# Designing a minibinder against a heavy metal-responsive transcriptional regulator

The target is a heavy metal-responsive transcriptional regulator, and the binder is a helical protein of 85 residues.

Target sequence: MNIRHATSHFTIGTLSRETGVPVDTLRFYEREGLLPAARRRSSGYREYDDEAVKRVRFILRAKELGFSLDEIADLLNFSADPEHGVQGVKARASARLAEIERQIAHLDTIRQRLTRLVAACPGSGSPECCPILADIRAEEQGSGTAAAGSSCCGNGAAGRSDADKG

Starting binder: DRRARARERDFLADAEDQVEENDKLDPEQARRLLRLFRRAYRRLRRTGDAEAAERRLGARLARHFGPELGRDFLEDFRQIAREYQ

Modelled complex:
């Protein structure tokens, strides 16, 4: 039986085609140490194997989770450490998750504030009485507000009560 | 046709990458290698006869680069051309 070894040999061009990553980006990964330098054949020919394909695909998937290239370098180092690497991977992923959770909480605070402001404004009337504009103006002073006088938007909405308790 | 031109362009770009920073080659040798590869690839594409194209290329590579380095470059051609057929 003729067994053609399944060990694939890639040039940087065919690695680029196999992974969908541009050649210039693959060279950048080499310079940054994310992708090991190609082996050299006796001709001087640069050669990559299936492990290079796996490495590039790992980088792509980690980028999808939002890791920076520096963090991906750390993940790669941890993945090669059988005794302590998983602890490092978990630490990096936990930090990324915590950052995502902070971003969600921040956006949720903004969402709740805007929801209240939009609900309080009827979409017409004097800009002086727009609760959205009043809230934007008041943030520099950290004001709560009692909207005395005008009822342009109907809810005393020169107020800003929602920002105080969000 | 358009696909055939694109494959030749990609083949040549890959071959050019192999001469870049290749310490086995000075600039004249690099230009010669690329010319030999281009001619062999075009012959292969035109005739479909890989054995004949490779035999002719191998003789020329051995003449210009010696038998050992010439064989190494011939194997490089085989591998690259296979990917772009």
């Amino acid at each position: 039986m003729n067994i053609r070894h399944a060990t694939s040999h890639f040039t940087i061009g065919t690695l680029s085609r196999e992974t969908g990553v541009p050649v210039d980006t693959l060279r950048f990964y080499e310079r940054e140490g994310l992708l090991p330098a190609a082996r050299r054949r006796s001709s001087g020919y640069r050669e990559y194997d299936d492990e290079a394909v796996k490495r590039v695909r790992f980088i792509l998937r980690a980028k999808e989770l939002g890791f920076s290239l520096d963090e991906i370098a750390d993940l790669l180092n941890f993945s090669a450490d059988p005794e302590h690497g998983v602890q490092g991977v978990k630490a990096r992923a936990s930090a990324r998750l915590a950052e995502i959770e902070r971003q969600i909480a921040h956006l949720d605070t903004i969402r709740q504030r805007l929801t209240r402001l939009v609900a309080a404004c009827p979409g017409s009337g004097s800009p002086e009485c727009c609760p959205i504009l009043a809230d934007i103006r008041a943030e520099e002073q950290g004001s709560g507000t009692a909207a005395a006088g005008s009822s342009c938007c109907g809810n005393g909405a020169a107020g800003r009560s929602d920002a105080d308790k969000g | 046709d358009r696909r055939a031109r694109a494959r030749e362009r990609d083949f040549l770009a890959d071959a050019e990458d192999q001469v870049e920073e290749n310490d086995k080659l000075d600039p004249e040798q690099a230009r010669r290698l690329l010319r030999l590869f281009r001619r062999a690839y075009r012959r292969l594409r035109r005739t479909g006869d890989a054995e004949a194209a490779e035999r002719r290329l191998g003789a020329r590579l051995a003449r210009h680069f010696g038998p050992e380095l010439g064989r190494d470059f011939l194997e490089d051609f085989r591998q690259i051309a296979r990917e772009y057929q």

The site on the target combines helical residues (I12, G13, T14, R17, V23, R27), strand residues (R40, R41, G44, Y45, R46) and loops (H9 to T11, S42, S43). It is rich in arginines and hydroxyl groups, and the binder meets it mainly with helix 1, the following loop and helix 4.

All structures and binding effects here are computed predictions, not laboratory measurements. Each step mutates the running best, initially the starting binder, and is compared with it.

## Step 1: E20K, N22D, F73P, Y84M

In the binder's loop, E20 forms a salt bridge with target R27, while N22 hydrogen-bonds to the target's S43 backbone and rests against G44. In helix 4, F73 and Y84 contact target S43 and T14, respectively.

Introduced together, these mutations compromise predicted affinity. No reliable pose emerges. A lysine facing arginine and a proline inside a helix are both plausible causes.

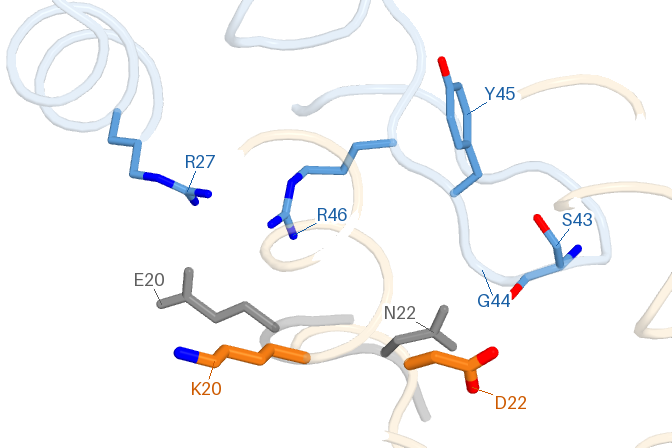
N22D and E20K overlaid on the earlier pose near target R27 and S43 to R46, with old side chains gray, new ones orange and target residues blue. Dashes in these pictures mark polar contacts in a single prediction; the text follows the consensus of the predictions, so the two can differ.

## Step 2: E21Y

Binder E21, in the loop, pairs with target R46.

E21Y disfavors binding in the prediction. The variant cannot be placed confidently, probably because tyrosine supplies no negative charge for the arginine.

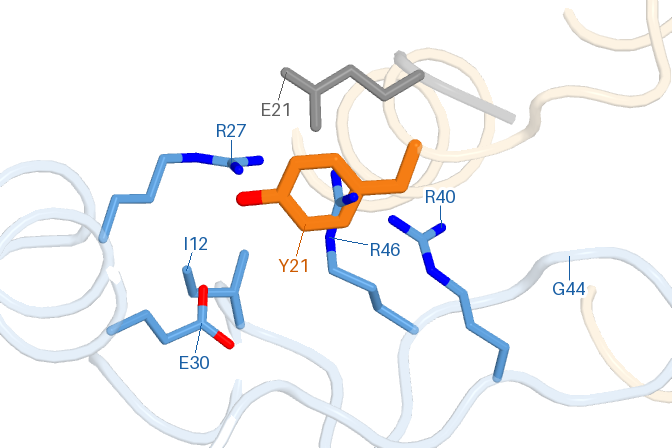
E21Y overlaid on the earlier pose near target R27, R40 and R46.

## Step 3: V19N

Binder V19, in helix 1, has no stable contact with the target.

What V19N does to predicted binding is improve it, and this variant becomes the running best. N19 lies against target Y45 and hydrogen-bonds to it, which valine's side chain cannot do; this likely explains the gain. Nearby, binder D17 gives up target I12 and its R46 salt bridge, gaining contact with V23 and a backbone hydrogen bond with R27. Binder Q18 now also reaches target T11.

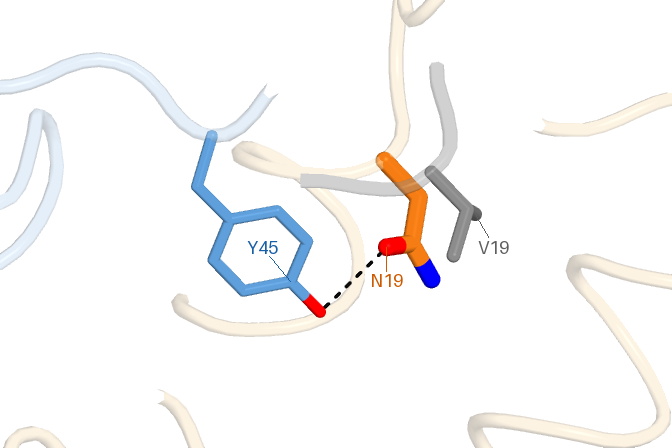
V19N beside target Y45.

## Step 4: A15S, F37A, D72E, E83L

Binder A15 (helix 1) and F37 (helix 2) only graze target Y45. In helix 4, D72 hydrogen-bonds to target S42 and touches S43, while E83 contacts target T14 and holds R17 through a salt bridge and a backbone hydrogen bond.

Introduce all four and you get a large decline in predicted binding. No dependable pose remains. Removing the F37 ring may loosen the binder's own packing, but no mutation is isolated here.

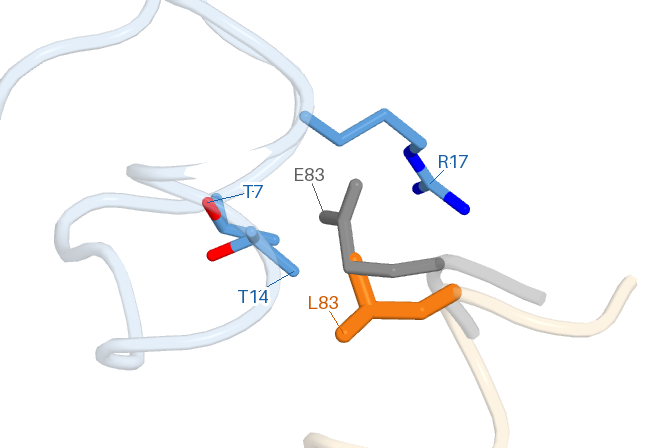
E83L overlaid on the earlier pose near target T14 and R17.

## Step 5: D14N

Binder D14, in helix 1, hydrogen-bonds to target T11 and the backbone of G13, against which it also sits.

Benchmarked against the running best, D14N ranks far lower for predicted binding. Its pose is uncertain. Asparagine keeps the size but loses the charge and one acceptor oxygen, so this spot, at the start of a target helix, probably needs a carboxylate.

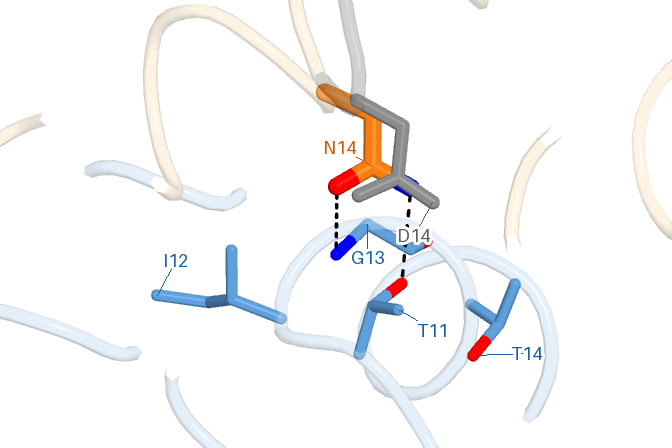
D14N beside target T11, I12, G13 and T14.

## Step 6: E20Q, K24L, I80L, Y84H

In the binder's loop, E20 now leans on target R27, and K24 brushes target S42 to G44. In helix 4, I80 contacts target Y45, and Y84 covers target T14 and R17.

Introduced into the binder, this set compromises computed affinity. Q20 hydrogen-bonds to target R27 and, through a backbone bond, to R46. L24 meets target S43, H84 hydrogen-bonds to target R17, and binder D14 gains a salt bridge with that arginine. However, L80 only skims target T11 and Y45, and position 84 leaves T14. The lost packing may outweigh the new polar contacts.

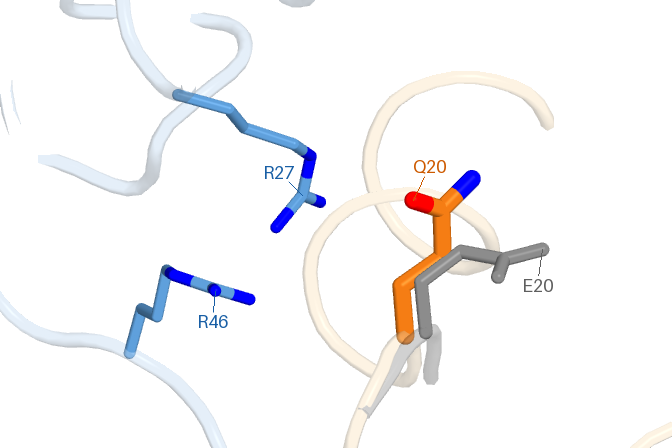
E20Q beside target R27 and R46.

## Step 7: E83Q

Binder E83 touches target T14 and makes its salt bridge and backbone hydrogen bond with target R17.

E83Q has a neutral influence on predicted binding, and the running best stands. Q83 keeps target T14 but trades the R17 interactions for a hydrogen bond to the H9 backbone. The exchange appears roughly even, so this salt bridge seems replaceable.

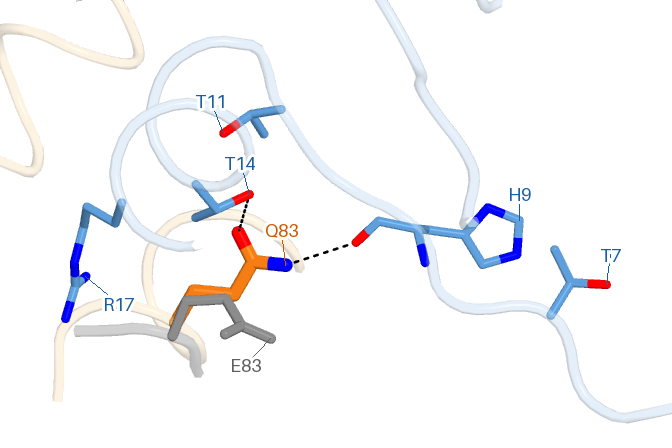
E83Q near target H9, T14 and R17.

## Step 8: Q18R, D72P, Q79R, Y84F

Binder Q18, in helix 1, nestles among target T11, I12, Y45 and R46, hydrogen-bonding to the R46 backbone. In helix 4, D72 bonds to target S42, Q79 lightly touches target H9, T11 and R41, and Y84 rests on target T14 and R17.

What this variant does to predicted binding is reduce it sharply. No convincing complex forms. Two added arginines may be repelled by this basic site, and proline may distort helix 4.

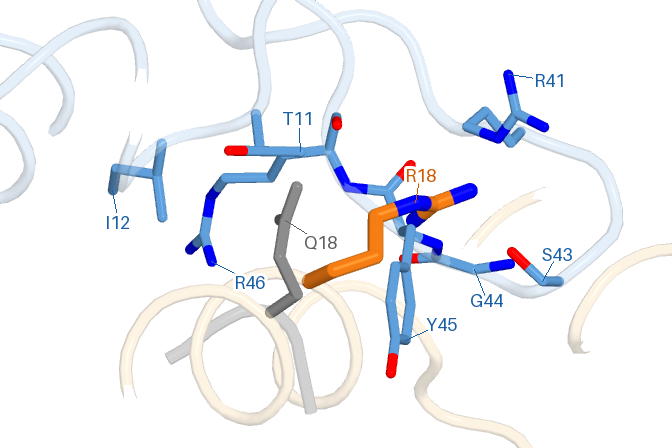
Q18R overlaid on the earlier pose near target T11, I12, Y45 and R46.

## Step 9: D17R, N19D, D76A, E83Q

Binder D17, in helix 1, touches target V23 and pairs with R27, and N19 bonds to target Y45. In helix 4, D76 links target R41 (salt bridge), S43 (hydrogen bond) and Y45 (packing), while E83 pairs with target R17.

Make these changes and you get a steep decline in modelled binding. The pose is unreliable. Since E83Q alone is neutral, suspicion falls on the others, especially the two that remove arginine partners.

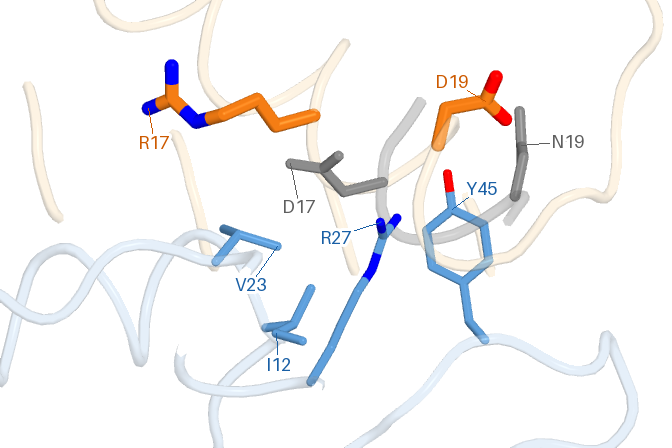
D17R and N19D near target V23, R27 and Y45.

## Step 10: D14E, Q18N, E21Q, D76N

Binder D14 bonds to target T11 and G13, and Q18 to the target's R46 backbone. Binder E21 and D76 pair with target R46 and R41, respectively.

Against the running best, this variant ranks far lower for predicted binding. It finds no trustworthy pose. Each mutation looks conservative, but two alter reach and two remove charge, which together probably disrupts the polar network.

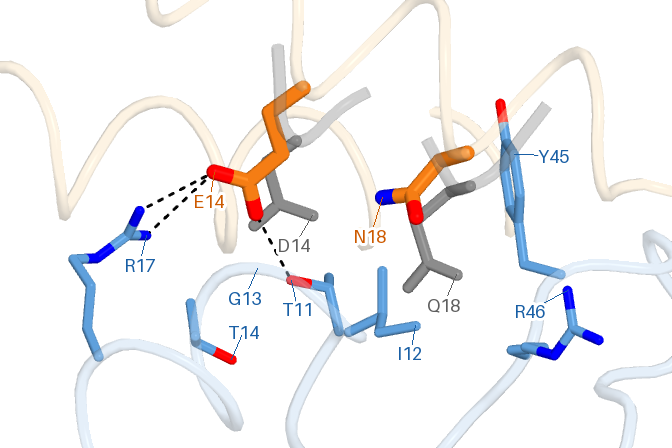
Q18N and D14E near target T11, G13, Y45 and R46.

## Step 11: E20L, N22K, D76G, E83A

Binder E20 contacts target R27, N22 engages target S43 and G44, and D76 and E83 pair with target R41 and R17.

Introduced together, these mutations severely compromise predicted affinity. The binder's placement is uncertain. Losing three acids and adding a lysine likely suits the target's arginines poorly, and glycine may weaken helix 4.

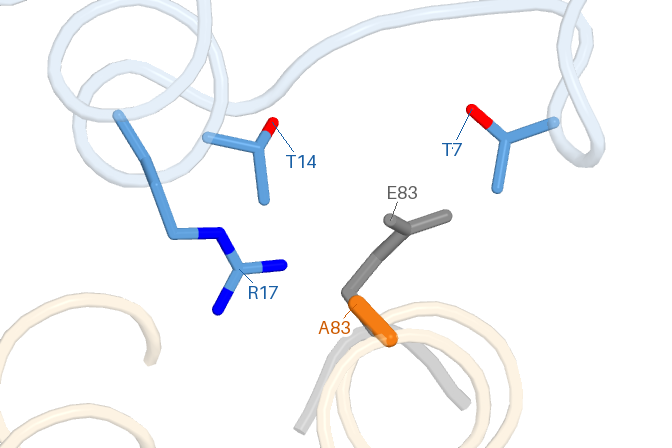
E83A overlaid on the earlier pose near target T14 and R17.

## Step 12: D14Q, E21G, I80Y, Y84N

Binder D14 holds target T11 and G13, and E21 pairs with target R46. Binder I80 lies against target Y45, and Y84 against target T14 and R17.

This combination strongly disfavors binding in the prediction. No pose is well supported. The result fits the cost of losing the D14 and E21 carboxylates in steps 5 and 2, and says little about the other mutations.

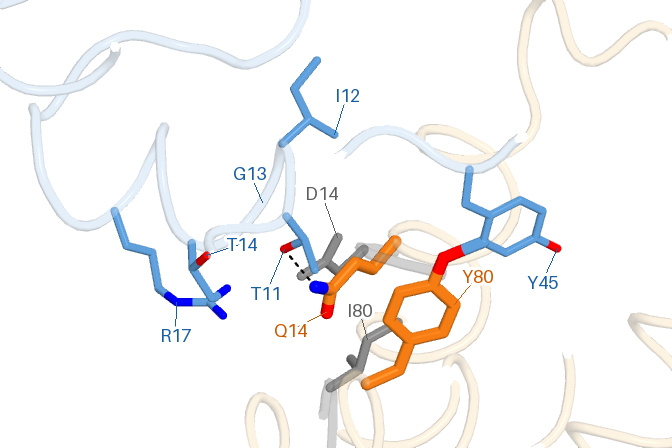
D14Q and I80Y near target T11, G13, T14 and Y45.

## Step 13: Q18M

Binder Q18 fits among target T11, I12, Y45 and R46 and bonds to the R46 backbone.

What Q18M does to computed binding is reduce it greatly. The variant has no dependable placement. Methionine has similar length but no amide, suggesting that filling this space is not enough without the hydrogen bond.

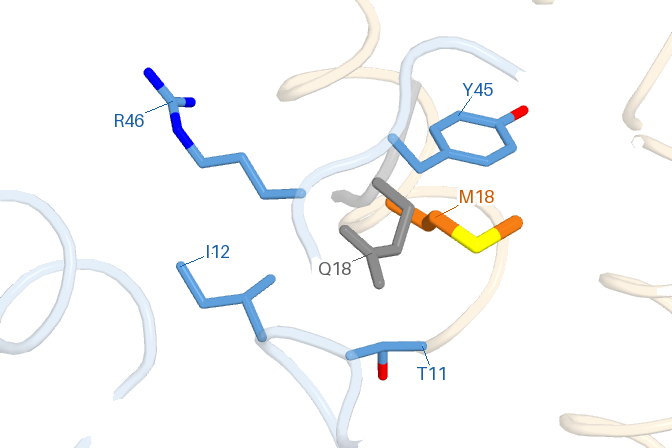
Q18M among target T11, I12, Y45 and R46.

## Step 14: Y84W

Binder Y84, near the end of helix 4, lies over target T14 and R17.

Introduce Y84W and you get an improvement in predicted binding, making this the running best. W84 touches the same residues, so the contacts alone do not explain the gain. Its larger ring may cover the threonine and arginine more fully.

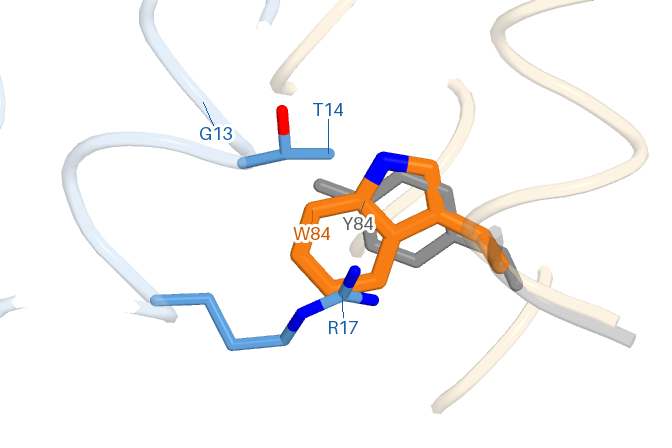
Y84W beside target G13, T14 and R17.

## Step 15: D23P, D72A, I80M, E83Q

Binder D23, in the loop, makes no lasting target contact. Binder D72 bonds to target S42, I80 contacts target Y45, and E83 pairs with target R17.

Benchmarked against the running best, this variant ranks higher for predicted binding, and all four mutations are carried forward. P23 grazes target R40 and G44, and A72 sits against target S42 and S43 without the hydrogen bond. M80 spans target T11 and Y45. Q83 loses the salt bridge but keeps target T14 and the R17 backbone bond, adding a bond to the H9 backbone. Binder Q79 gains a hydrogen bond to target R41. A stiffer loop and methionine's reach may help, but no single mutation can be credited.

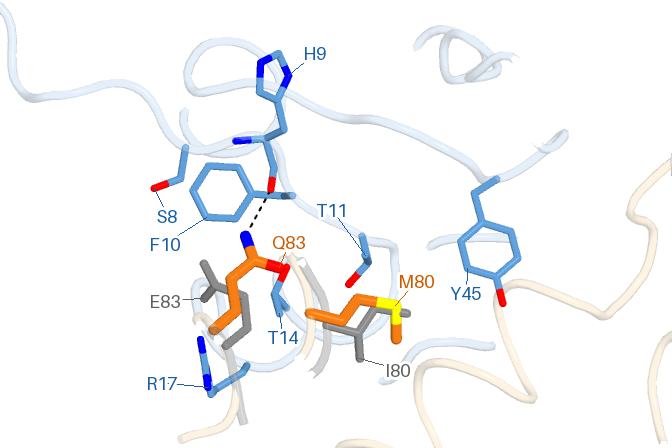
E83Q and I80M near target H9, T11, T14, R17 and Y45.

## Step 16: L69M

Binder L69, in helix 4, rests against target S43.

Introduced into the binder, L69M conserves predicted affinity, and it is not carried forward. M69 keeps the S43 contact, while binder F73 loses touch with target Y45. Either nonpolar side chain seems adequate here.

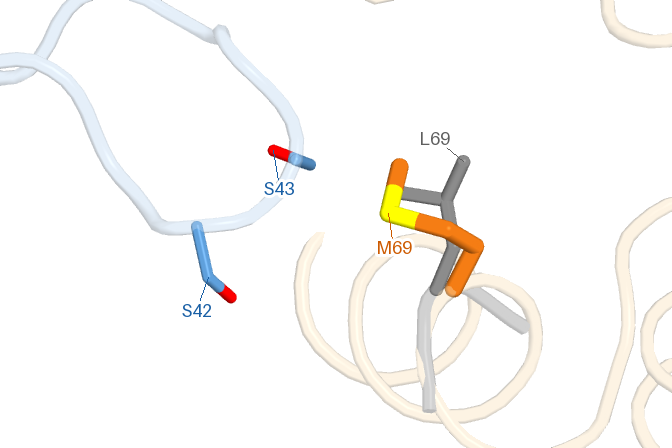
L69M beside target S42 and S43.

## Step 17: F37H

Binder F37, in helix 2, now sits against target Y45.

F37H disfavors binding in the prediction, so phenylalanine stays. H37 hardly reaches target Y45, and its smaller, more polar ring probably makes a poorer wall around the tyrosine.

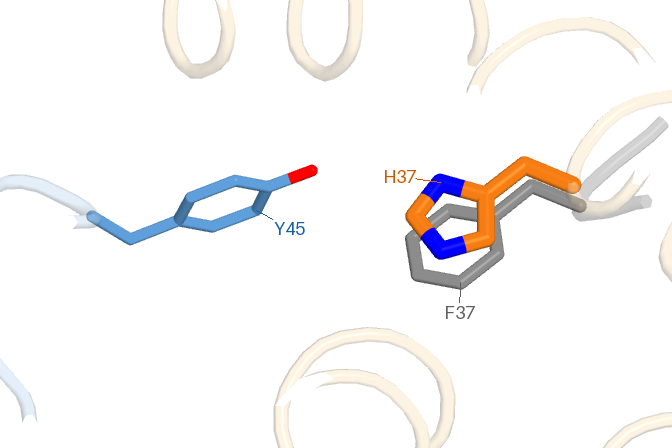
F37H beside target Y45.

## What this target wants from a binder

The best design comes from step 15 and carries V19N, D23P, D72A, I80M, E83Q and Y84W. It is predicted to bind far better than the start, with a confidently modelled interface.

Final binder: DRRARARERDFLADAEDQNEENPKLDPEQARRLLRLFRRAYRRLRRTGDAEAAERRLGARLARHFGPELGRAFLEDFRQMARQWQ

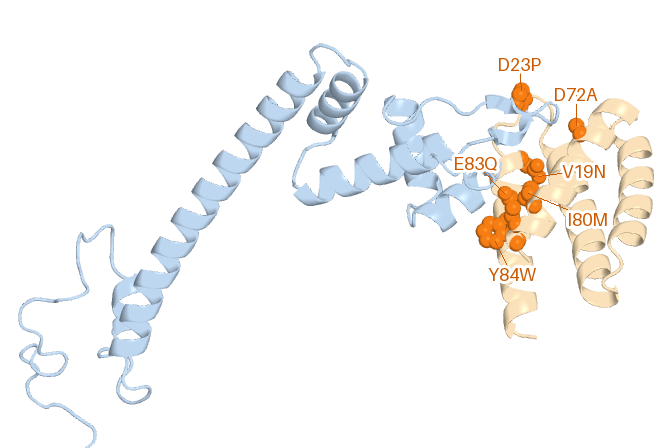
The final complex, with the target pale blue, the binder pale orange and side chains that differ from the start as orange spheres.

The predictions favor a precise polar core on the binder: aspartate at 14 for target T11 and G13, glutamine at 18 for the target's R46 backbone, and glutamate at 21 for that arginine's side chain. Binder E20 and D76 also pair with target R27 and R41, though they are only mutated in combinations.

Around target Y45, they favor a hydrogen-bonding asparagine at binder position 19 and phenylalanine at 37, in a pocket also lined by binder L33, F73 and M80. Over target T14 and R17, they favor tryptophan at 84. Binder position 69 accepts leucine or methionine, and 83 accepts glutamate or glutamine.

The predictions argue against removing the D14 or E21 carboxylate, making position 18 nonpolar or making position 37 more polar. Less certainly, since the evidence comes from combined mutations, they discourage positive charges facing the target's arginines and prolines within helix 4.